# Binder substitutions against a Hydrogenimonas thermophila nuclease domain

The target is the Phage-Barnase-EndoU-ColicinE5/D-RelE like nuclease 3 domain-containing protein of Hydrogenimonas thermophila.

Target sequence: MLDEIKARKKLTRNKVIVGELDEKVIEFLNIKGVPIHTKEIYINHKGLSHLARESKKQRGAGLSEEDILRIPNILKNPSAVFFDNEKDKLNLLYCKHKSSCSKIIKLVIDTKYKRKKESITLIKTAGYIENSNLKSYEVIYGDVESR

Starting minibinder sequence: SDEIIERYVELFILALSIGELSLIEKMFKYLLEDQKNGKISSDKAISLFKRFLKELYKAGFDHNPALIDRLEKLIKKYDDRFLEVFEEFIENN

Modelled complex:
Amino acid sequence: MLDEIKARKKLTRNKVIVGELDEKVIEFLNIKGVPIHTKEIYINHKGLSHLARESKKQRGAGLSEEDILRIPNILKNPSAVFFDNEKDKLNLLYCKHKSSCSKIIKLVIDTKYKRKKESITLIKTAGYIENSNLKSYEVIYGDVESR
Amino acid sequence: SDEIIERYVELFILALSIGELSLIEKMFKYLLEDQKNGKISSDKAISLFKRFLKELYKAGFDHNPALIDRLEKLIKKYDDRFLEVFEEFIENN
Repeated sequence: MLDEIKARKKLTRNKVIVGELDEKVIEFLNIKGVPIHTKEIYINHKGLSHLARESKKQRGAGLSEEDILRIPNILKNPSAVFFDNEKDKLNLLYCKHKSSCSKIIKLVIDTKYKRKKESITLIKTAGYIENSNLKSYEVIYGDVESR
Repeated sequence: SDEIIERYVELFILALSIGELSLIEKMFKYLLEDQKNGKISSDKAISLFKRFLKELYKAGFDHNPALIDRLEKLIKKYDDRFLEVFEEFIENN
């Protein structure tokens, strides 16, 4: 019993893969000279905890739990992907238009995440954003224009 | 797709690790709804359901009677086969 419980706790992960950088994004980053730590896109314990807390707030831009669970689909089939290099951030913005409203799901991906010995491509945060707030970012591909 | 299914299993594992019960319950609900609505075959849905239960056991949540009760009540709303699998899993673990 105790050894089994300890073994189960030892198998609990602190980060998981939720997607992969697509070839268009990989090519863009290579042309820009931005190192790619991992092709796999991770979310970690702190990241999911943060998204879950923000989803419970009555106000703010936090994703609903339904939209948190859509992250793998959004990473596979985004409406558009942007690059944010303001102040050397080197973030990717994977965005998906919600057909039922003017809001856009934005996943913020840190390409240079490095803590201790861990260098990975990591979802930093996520939230809802208006199209007008995306106009200053460099487009890698796609668009979020309403049809 | 099988790749998306694996990503959902990964997300389920992390949700267990942070102890976010509402996400866990929603992931069960969406799987059961997808089977009910024909978006996933019954065989694939049962397989994924068993996999969720295995991860729940690995994380020690089989000792959380409130969660087990809520899951049972949720599962009863769907195809009886899911409840049979759930009850067998609980009895055997």

All structures and binding effects described here are computed predictions, not experimental measurements.

## 1. Leucine 23 to asparagine

The first candidate changes leucine 23 to asparagine in the binder's second helix, where the leucine rests against target Glu65 and Leu69. Computed binding goes down sharply relative to the starting design, which remains the incumbent, or best design so far. No reliable bound arrangement emerges. A polar amide is probably a poor replacement for a hydrocarbon side chain covering target Leu69.

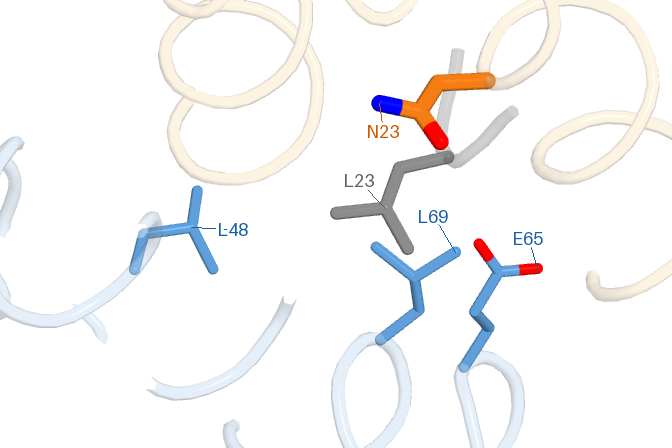
Leucine 23 to asparagine near target Leu48, Glu65 and Leu69, with the old side chain gray, the new one orange and target residues blue. In every panel, a dashed line is a polar contact in that particular model; only those that persist from model to model count as bonds in the text.

## 2. Glutamate 10 to lysine, leucine 23 to valine, lysine 26 to threonine

Binder Glu10, in the first helix, forms a salt bridge with target Arg13 and touches Val16. Binder Leu23 and Lys26 both meet target Glu65, the lysine through a salt bridge. This candidate ranks far lower and cannot be placed reliably on the target. Losing the charge pairs and shortening residue 23 could each contribute.

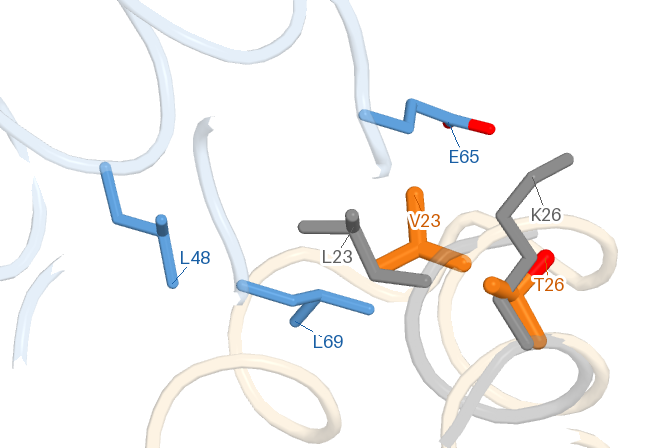
Leucine 23 to valine and lysine 26 to threonine, overlaid on the earlier design's pose, with target Leu48, Glu65 and Leu69.

## 3. Serine 1 to asparagine, leucine 11 to threonine, lysine 26 to arginine

Binder Ser1 has no stable target contact, Leu11 in the first helix sits against target Leu48, Leu69 and Pro72, and binder Lys26 pairs with target Glu65. The combination is predicted to be strongly deleterious, and its docking is uncertain. The smaller, more polar threonine is the likeliest cause because it would underfill a hydrophobic site, although it is not tested alone.

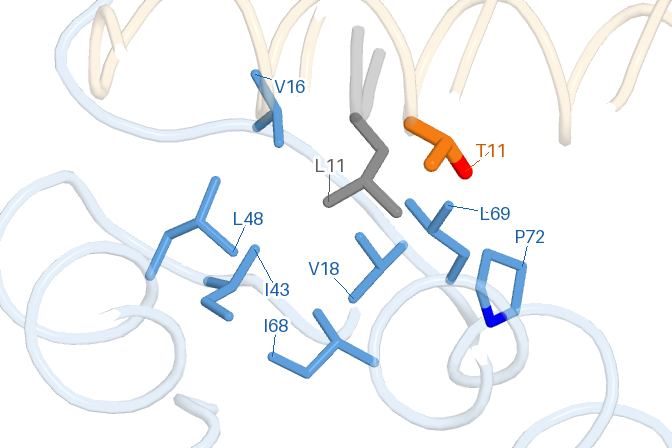
Leucine 11 to threonine, overlaid on the earlier design's pose, among target residues including Leu48, Leu69 and Pro72.

## 4. Isoleucine 4 to valine, leucine 14 to methionine, leucine 23 to glutamate

In the first helix, binder Ile4 touches target Pro72, Asn73 and Lys76, while binder Leu14 lies against target Val16, Ile43, Asn44 and Leu48. Binder Leu23 covers target Glu65 and Leu69. The candidate is predicted to bind much worse, with no dependable model of the complex. A carboxylate beside target Glu65 and Leu69 is a plausible liability, but the other substitutions may add to the loss.

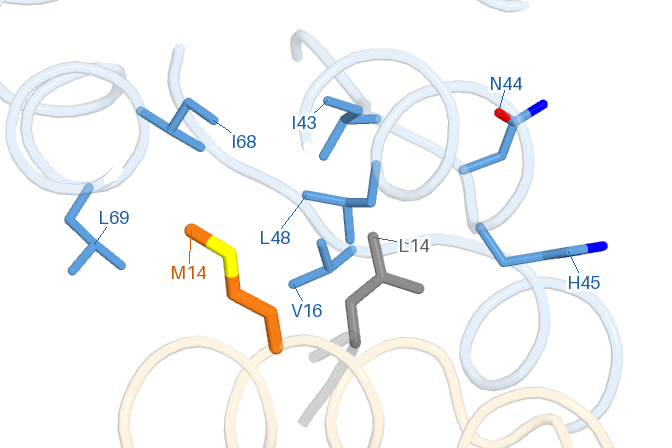
Leucine 14 to methionine near target Val16, Ile43, Asn44, His45 and Leu48.

## 5. Lysine 58 to glutamate

Binder Lys58, in the third helix, only grazes target Arg8 and Lys9. The charge reversal is predicted to be neutral, and the incumbent stands. Glu58 contacts target Lys9 and makes a backbone-to-backbone hydrogen bond with it, while binder Tyr8 loses its hydrogen bond to the target Leu69 backbone and its contact with Pro72. These changes may offset each other, or the site may be too peripheral to matter.

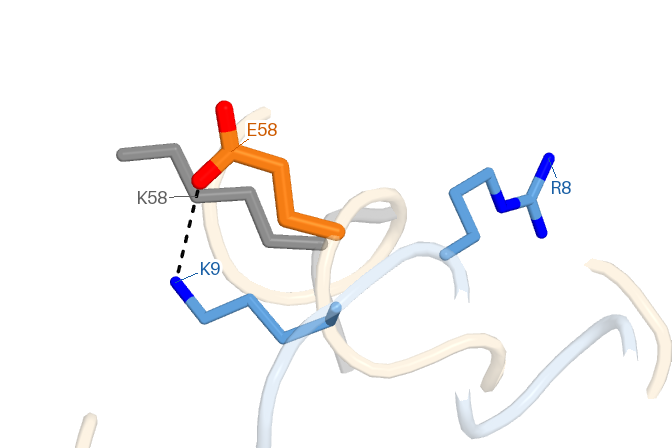
Lysine 58 to glutamate beside target Arg8 and Lys9.

## 6. Leucine 14 to methionine, serine 22 to alanine, leucine 23 to isoleucine

Binder Leu14 occupies the patch around target Val16, Ile43 and Leu48. In the second helix, binder Ser22 hydrogen bonds to target Glu65, and binder Leu23 meets that residue and Leu69. Computed binding goes down by a wide margin.

Met14 reaches target Lys15 and His45 but loses Ile43, Ala22 cannot make the side-chain hydrogen bond, and Ile23 only brushes target Ala52, Glu65 and Leu69. Binder Leu11 also loses target Pro72. All the new side chains are nonpolar, which suggests that hydrophobicity without the matching shape is insufficient here.

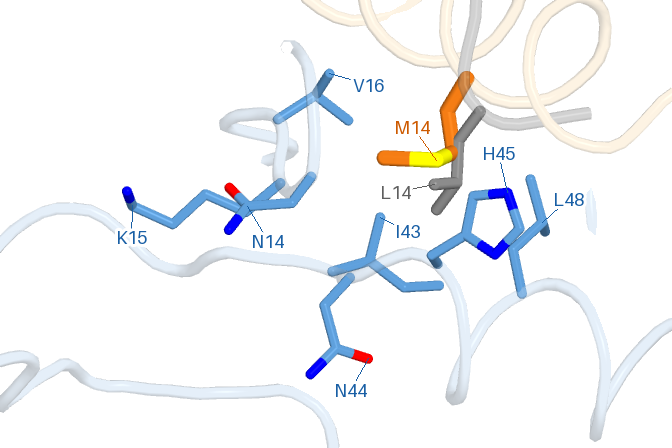
Leucine 14 to methionine with target Lys15, Val16, Ile43, Asn44, His45 and Leu48.

## 7. Leucine 14 to isoleucine, lysine 26 to arginine, tyrosine 57 to leucine

Binder Leu14 contacts target Val16, Ile43, Asn44 and Leu48, binder Lys26 pairs with target Glu65, and binder Tyr57 in the third helix has no persistent target partner. The candidate ranks far below the incumbent.

Arg26 keeps the salt bridge and adds target Leu69, while Leu57 stays off the interface. Ile14 gains target His45 but, like methionine, loses Ile43, and binder Tyr8 loses target Leu69 and Pro72. A poorer fit at position 14 is a reasonable inference, though an effect of residue 57 on the binder's fold cannot be excluded.

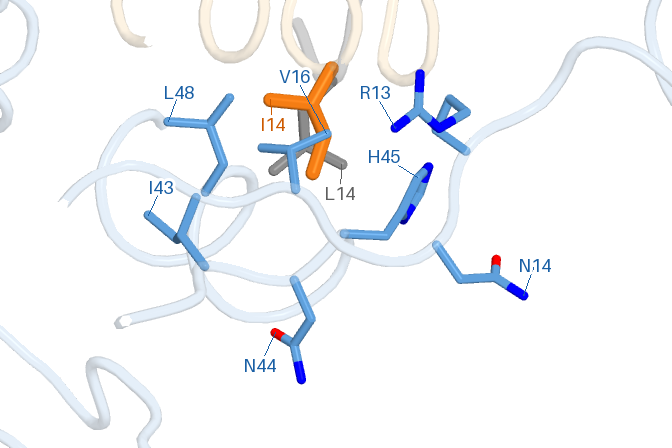
Leucine 14 to isoleucine with target Val16, Ile43, Asn44, His45 and Leu48.

## 8. Glutamate 10 to valine, leucine 14 to tyrosine, tyrosine 57 to aspartate

Binder Glu10 pairs with target Arg13, binder Leu14 fills the site between target Val16 and Leu48, and binder Tyr57 makes no steady contact. Together the substitutions are predicted to be highly deleterious, and the binder's position becomes uncertain. Valine cannot form the salt bridge, and a tyrosine ring may be too bulky for the leucine site, but their effects are not separated.

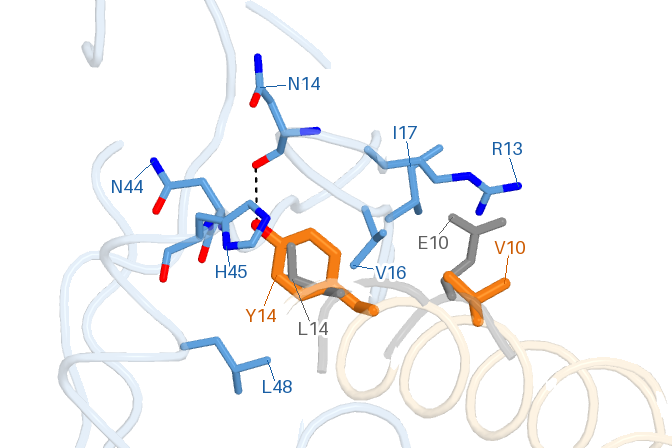
Leucine 14 to tyrosine and glutamate 10 to valine near target Arg13, Val16, His45 and Leu48.

## 9. Arginine 7 to serine, leucine 11 to tyrosine, serine 17 to asparagine

All these residues lie in the binder's first helix. Arg7 runs along target Ile17, Val18 and Pro72 and forms a salt bridge with target Glu20. Binder Leu11 meets target Leu48, Leu69 and Pro72, and binder Ser17 hydrogen bonds to the target Arg13 backbone. The candidate is predicted to bind far worse and yields no trustworthy pose. Both threonine and tyrosine at position 11 accompany large losses, consistent with a site that needs a mid-sized aliphatic residue, although neither is isolated.

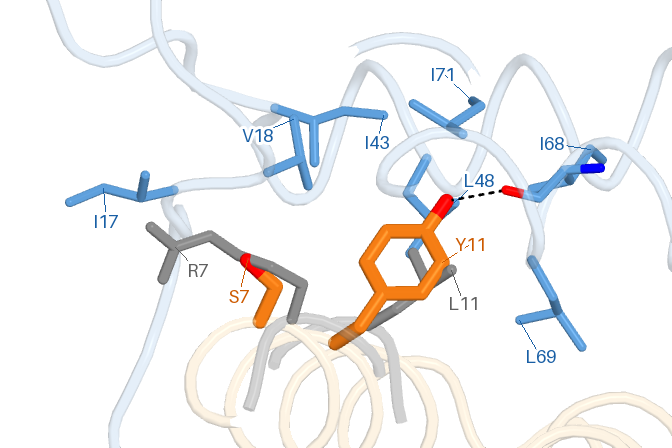
Leucine 11 to tyrosine and arginine 7 to serine near target Ile17, Val18, Leu48 and Leu69.

## 10. Isoleucine 4 to leucine, glutamate 20 to asparagine, alanine 59 to glycine

Binder Ile4 touches target Pro72, Asn73 and Lys76. Binder Glu20, in the loop after the first helix, contacts target Ala52 and pairs with Lys56, but also lies near the like-charged Glu65. Binder Ala59, in the third helix, has no stable target contact. Computed binding goes up, and the candidate becomes the incumbent with all three substitutions.

Leu4 keeps the same partners, Asn20 only skims target Ala52 and Glu65, and Gly59 stays off the interface. Binder Ser17 gains a backbone hydrogen bond with target His45, while binder Tyr8 loses its bond to the target Leu69 backbone. Leucine's greater helix propensity or reduced repulsion at position 20 could help, but neither can be credited individually.

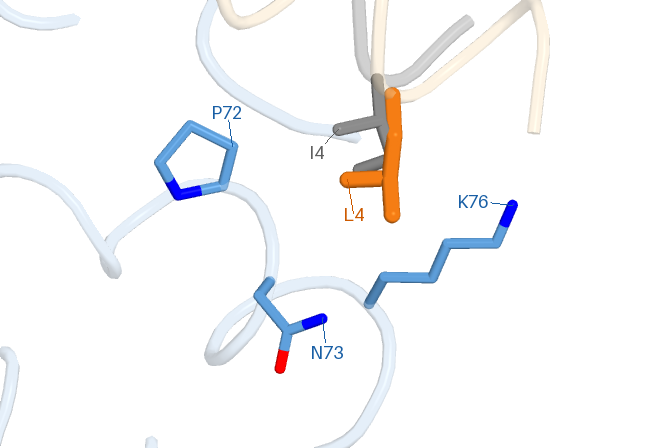
Isoleucine 4 to leucine against target Pro72, Asn73 and Lys76.

## 11. Leucine 4 to arginine

Binder Leu4 lies against target Pro72, Asn73 and Lys76. With arginine in its place, the candidate ranks much lower. Arg4 retains only a marginal contact with target Asn73. The loss probably reflects forfeited packing and a positive charge brought near target Lys76.

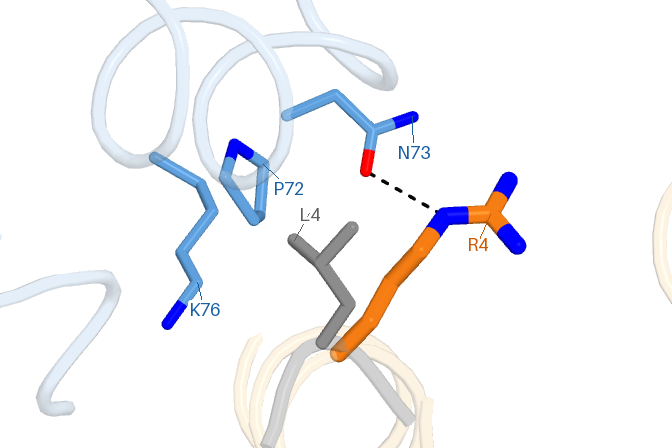
Leucine 4 to arginine beside target Pro72, Asn73 and Lys76.

## 12. Tyrosine 30 to leucine

Binder Tyr30, in the second helix, rests on target Glu66 and Leu69. The substitution is predicted to be beneficial, and Leu30 is carried forward in the new incumbent.

Leucine keeps those contacts and adds target Arg70, which also gains a hydrogen bond from binder Tyr8 and a salt bridge with binder Asp34. Binder Lys26 picks up target Leu69 but loses its salt bridge with Glu65. Removing the ring appears to make room for target Arg70 to engage the binder while Leu69 stays covered.

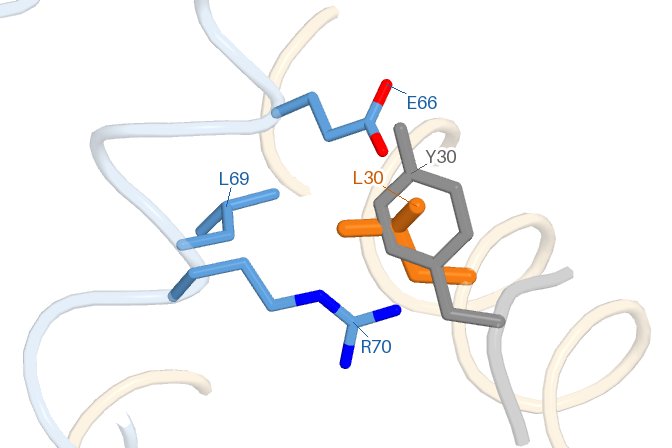
Tyrosine 30 to leucine with target Glu66, Leu69 and Arg70.

## 13. Lysine 58 to histidine

In the incumbent, binder Lys58 makes only glancing contact with target Leu11. Computed binding is essentially unchanged, and histidine is not retained. His58 settles against target Ala7 and Lys10, but contacts at this edge of the interface seem to add little.

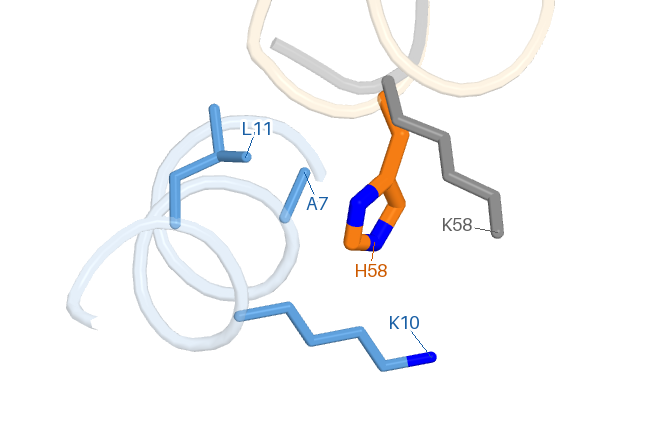
Lysine 58 to histidine near target Ala7, Lys10 and Leu11.

## 14. Arginine 7 to asparagine

Binder Arg7 contacts target Ile17, Val18 and Pro72 and pairs with target Glu20. The candidate ranks level with the incumbent and does not replace it.

Asn7 gives up target Ile17 and the salt bridge, keeps Val18 and Pro72, and hydrogen bonds to the Val18 backbone. Binder Tyr8 gains packing against target Asn73, and binder Lys26 loses target Glu65. The new bond to the target's strand may compensate for the charge pair.

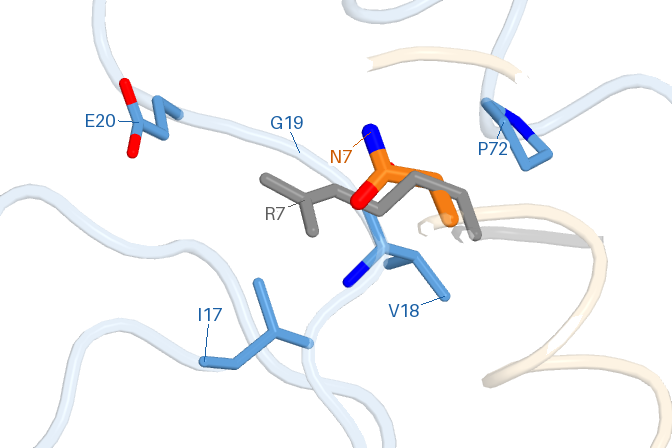
Arginine 7 to asparagine with target Ile17, Val18, Glu20 and Pro72.

## 15. Leucine 14 to tyrosine, leucine 23 to valine, lysine 58 to methionine

Binder Leu14 now touches target Val16, Ile43, Asn44, His45 and Leu48, and binder Leu23 touches target Leu48, Glu65 and Leu69. Binder Lys58 grazes target Leu11. The candidate is predicted to bind much worse, and no credible complex forms in the model. Since position 58 tolerates other substitutions, the altered shapes at positions 14 and 23 are the likelier causes.

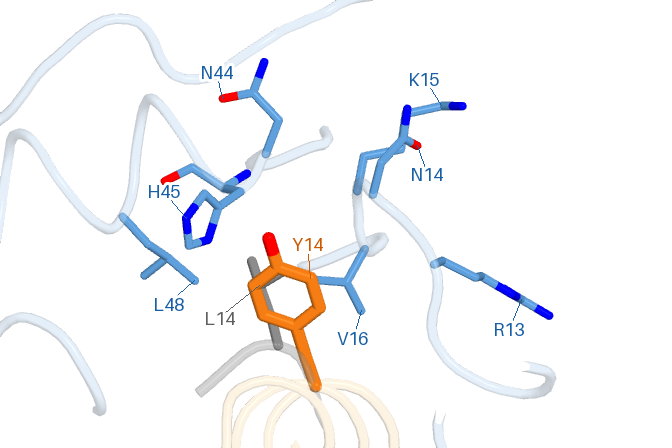
Leucine 14 to tyrosine near target Val16, Asn44, His45 and Leu48.

## 16. Lysine 58 to glutamate

This substitution returns in the current incumbent, where binder Lys58 lightly contacts target Leu11. It is again predicted to be neutral and is not kept. Glu58 forms a salt bridge with target Lys9, and its backbone hydrogen bonds to those of target Arg8 and Lys9. Such peripheral bonds may do little more than replace interactions with water.

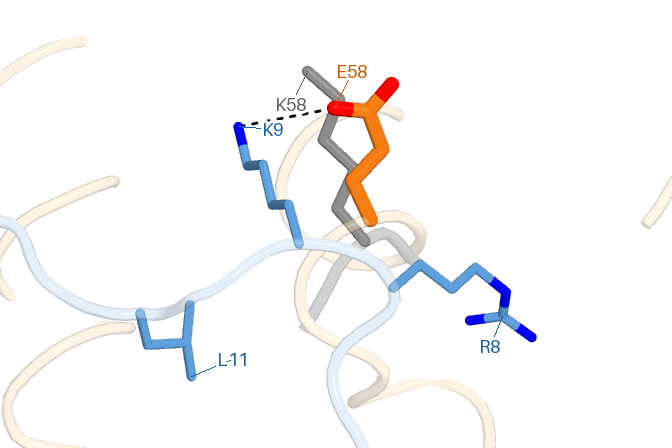
Lysine 58 to glutamate with target Arg8, Lys9 and Leu11.

## 17. Leucine 4 to tryptophan, serine 22 to arginine, leucine 30 to asparagine

In the incumbent, binder Leu4 touches target Pro72 and Asn73, binder Ser22 hydrogen bonds to target Lys56 and Glu65, and binder Leu30 meets target Glu66, Leu69 and Arg70. Computed binding goes down.

Trp4 makes only slight contact, Arg22 forms a salt bridge with target Glu65, and Asn30 trades the leucine's packing for a hydrogen bond to target Glu66. Binder Tyr8 shifts onto target Leu69 and loses Arg70, Pro72 and Asn73. The new polar bonds apparently do not make up for these losses, though no single substitution can be blamed.

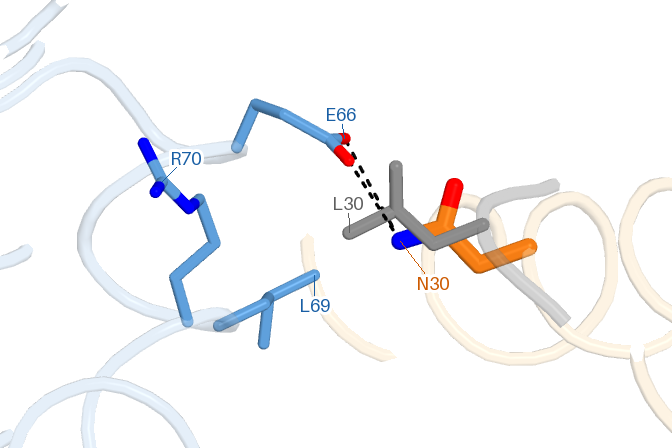
Leucine 30 to asparagine with target Glu66, Leu69 and Arg70.

## 18. Glutamate 3 to lysine, arginine 7 to asparagine, valine 9 to alanine

In the first helix, binder Glu3 pairs with target Lys76 but sits near the like-charged target Glu20, the salt-bridge partner of binder Arg7. Binder Val9 has no lasting target contact. The candidate is predicted to bind about as well as the incumbent, which stays.

Lys3 now pairs with target Glu20, Asn7 again bonds to the target Val18 backbone, and Ala9 remains off the interface. This looks like an even exchange of polar partners.

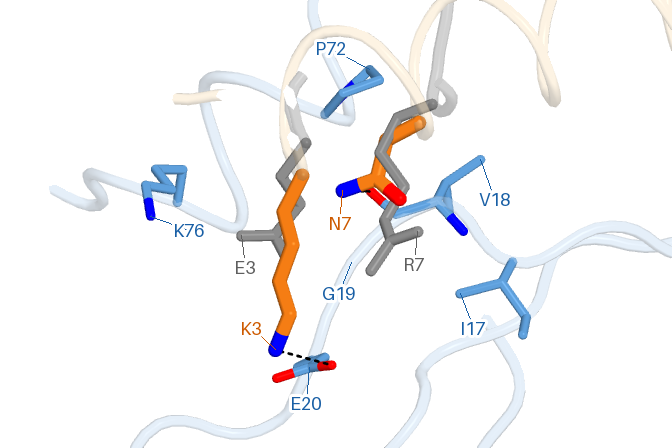
Arginine 7 to asparagine and glutamate 3 to lysine with target Val18, Glu20, Pro72 and Lys76.

## 19. Leucine 4 to glutamine, asparagine 20 to aspartate, lysine 58 to histidine

Binder Leu4 rests on target Pro72 and Asn73, binder Asn20 skims target Ala52 and Glu65, and binder Lys58 grazes target Leu11. The combination is predicted to be neutral and is not adopted.

Gln4 hydrogen bonds to target Asn73 and touches Lys76. Asp20 pairs with target Lys56 but brings negative charge back near Glu65, and His58 brushes target Ala7 and Lys10. Binder Ser17 gains target Leu11, while binder Tyr8 loses its bond to target Arg70. Barring compensation among the substitutions, position 4 accepts an uncharged polar residue and an acid at position 20 costs little.

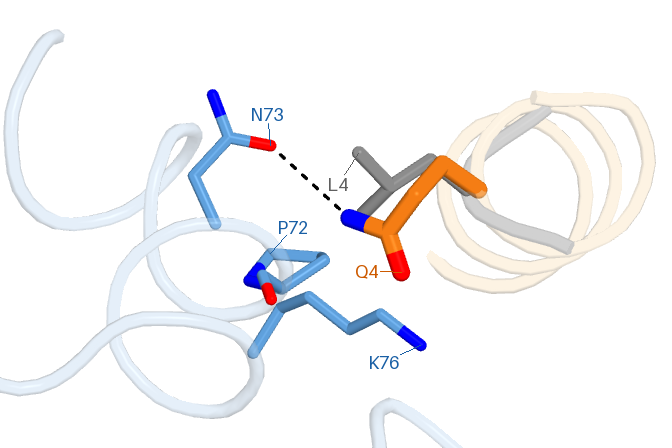
Leucine 4 to glutamine beside target Pro72, Asn73 and Lys76.

## Final design and what the target favors

The best design is candidate 12, which carries isoleucine 4 to leucine, glutamate 20 to asparagine, tyrosine 30 to leucine and alanine 59 to glycine. It is predicted to bind better than the starting design, and its interface is modelled with confidence.

Final sequence: SDELIERYVELFILALSIGNLSLIEKMFKLLLEDQKNGKISSDKAISLFKRFLKELYKGGFDHNPALIDRLEKLIKKYDDRFLEVFEEFIENN

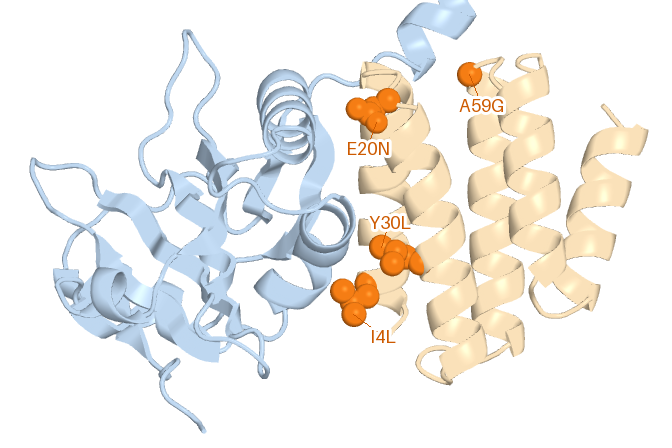
The final complex, with the target pale blue, the binder pale orange and side chains that differ from the start as orange spheres.

The predictions favor leucines at binder positions 11, 14 and 23, covering the hydrophobic surface of target Val16, Ile43, Leu48, Leu69 and Pro72. Every candidate that alters one of them ranks far lower, even with isoleucine or methionine, although only position 23 is tested alone. At binder position 30, leucine is favored over tyrosine, apparently because it covers target Leu69 while letting Arg70 meet binder Tyr8 and Asp34. Position 4 suits a mid-sized uncharged side chain such as leucine or glutamine.

Around this core, the favored design keeps binder Glu10 paired with target Arg13 and binder Ser22 bonded to target Lys56 and Glu65, though neither is tested separately. Binder position 7 accepts arginine or asparagine, and positions 3, 20 and 58 tolerate changes of charge, with no predicted gain from extra bonds at 58. The predictions argue against arginine at position 4, polar or reshaped side chains in place of the core leucines, and trading close nonpolar packing for exposed polar bonds.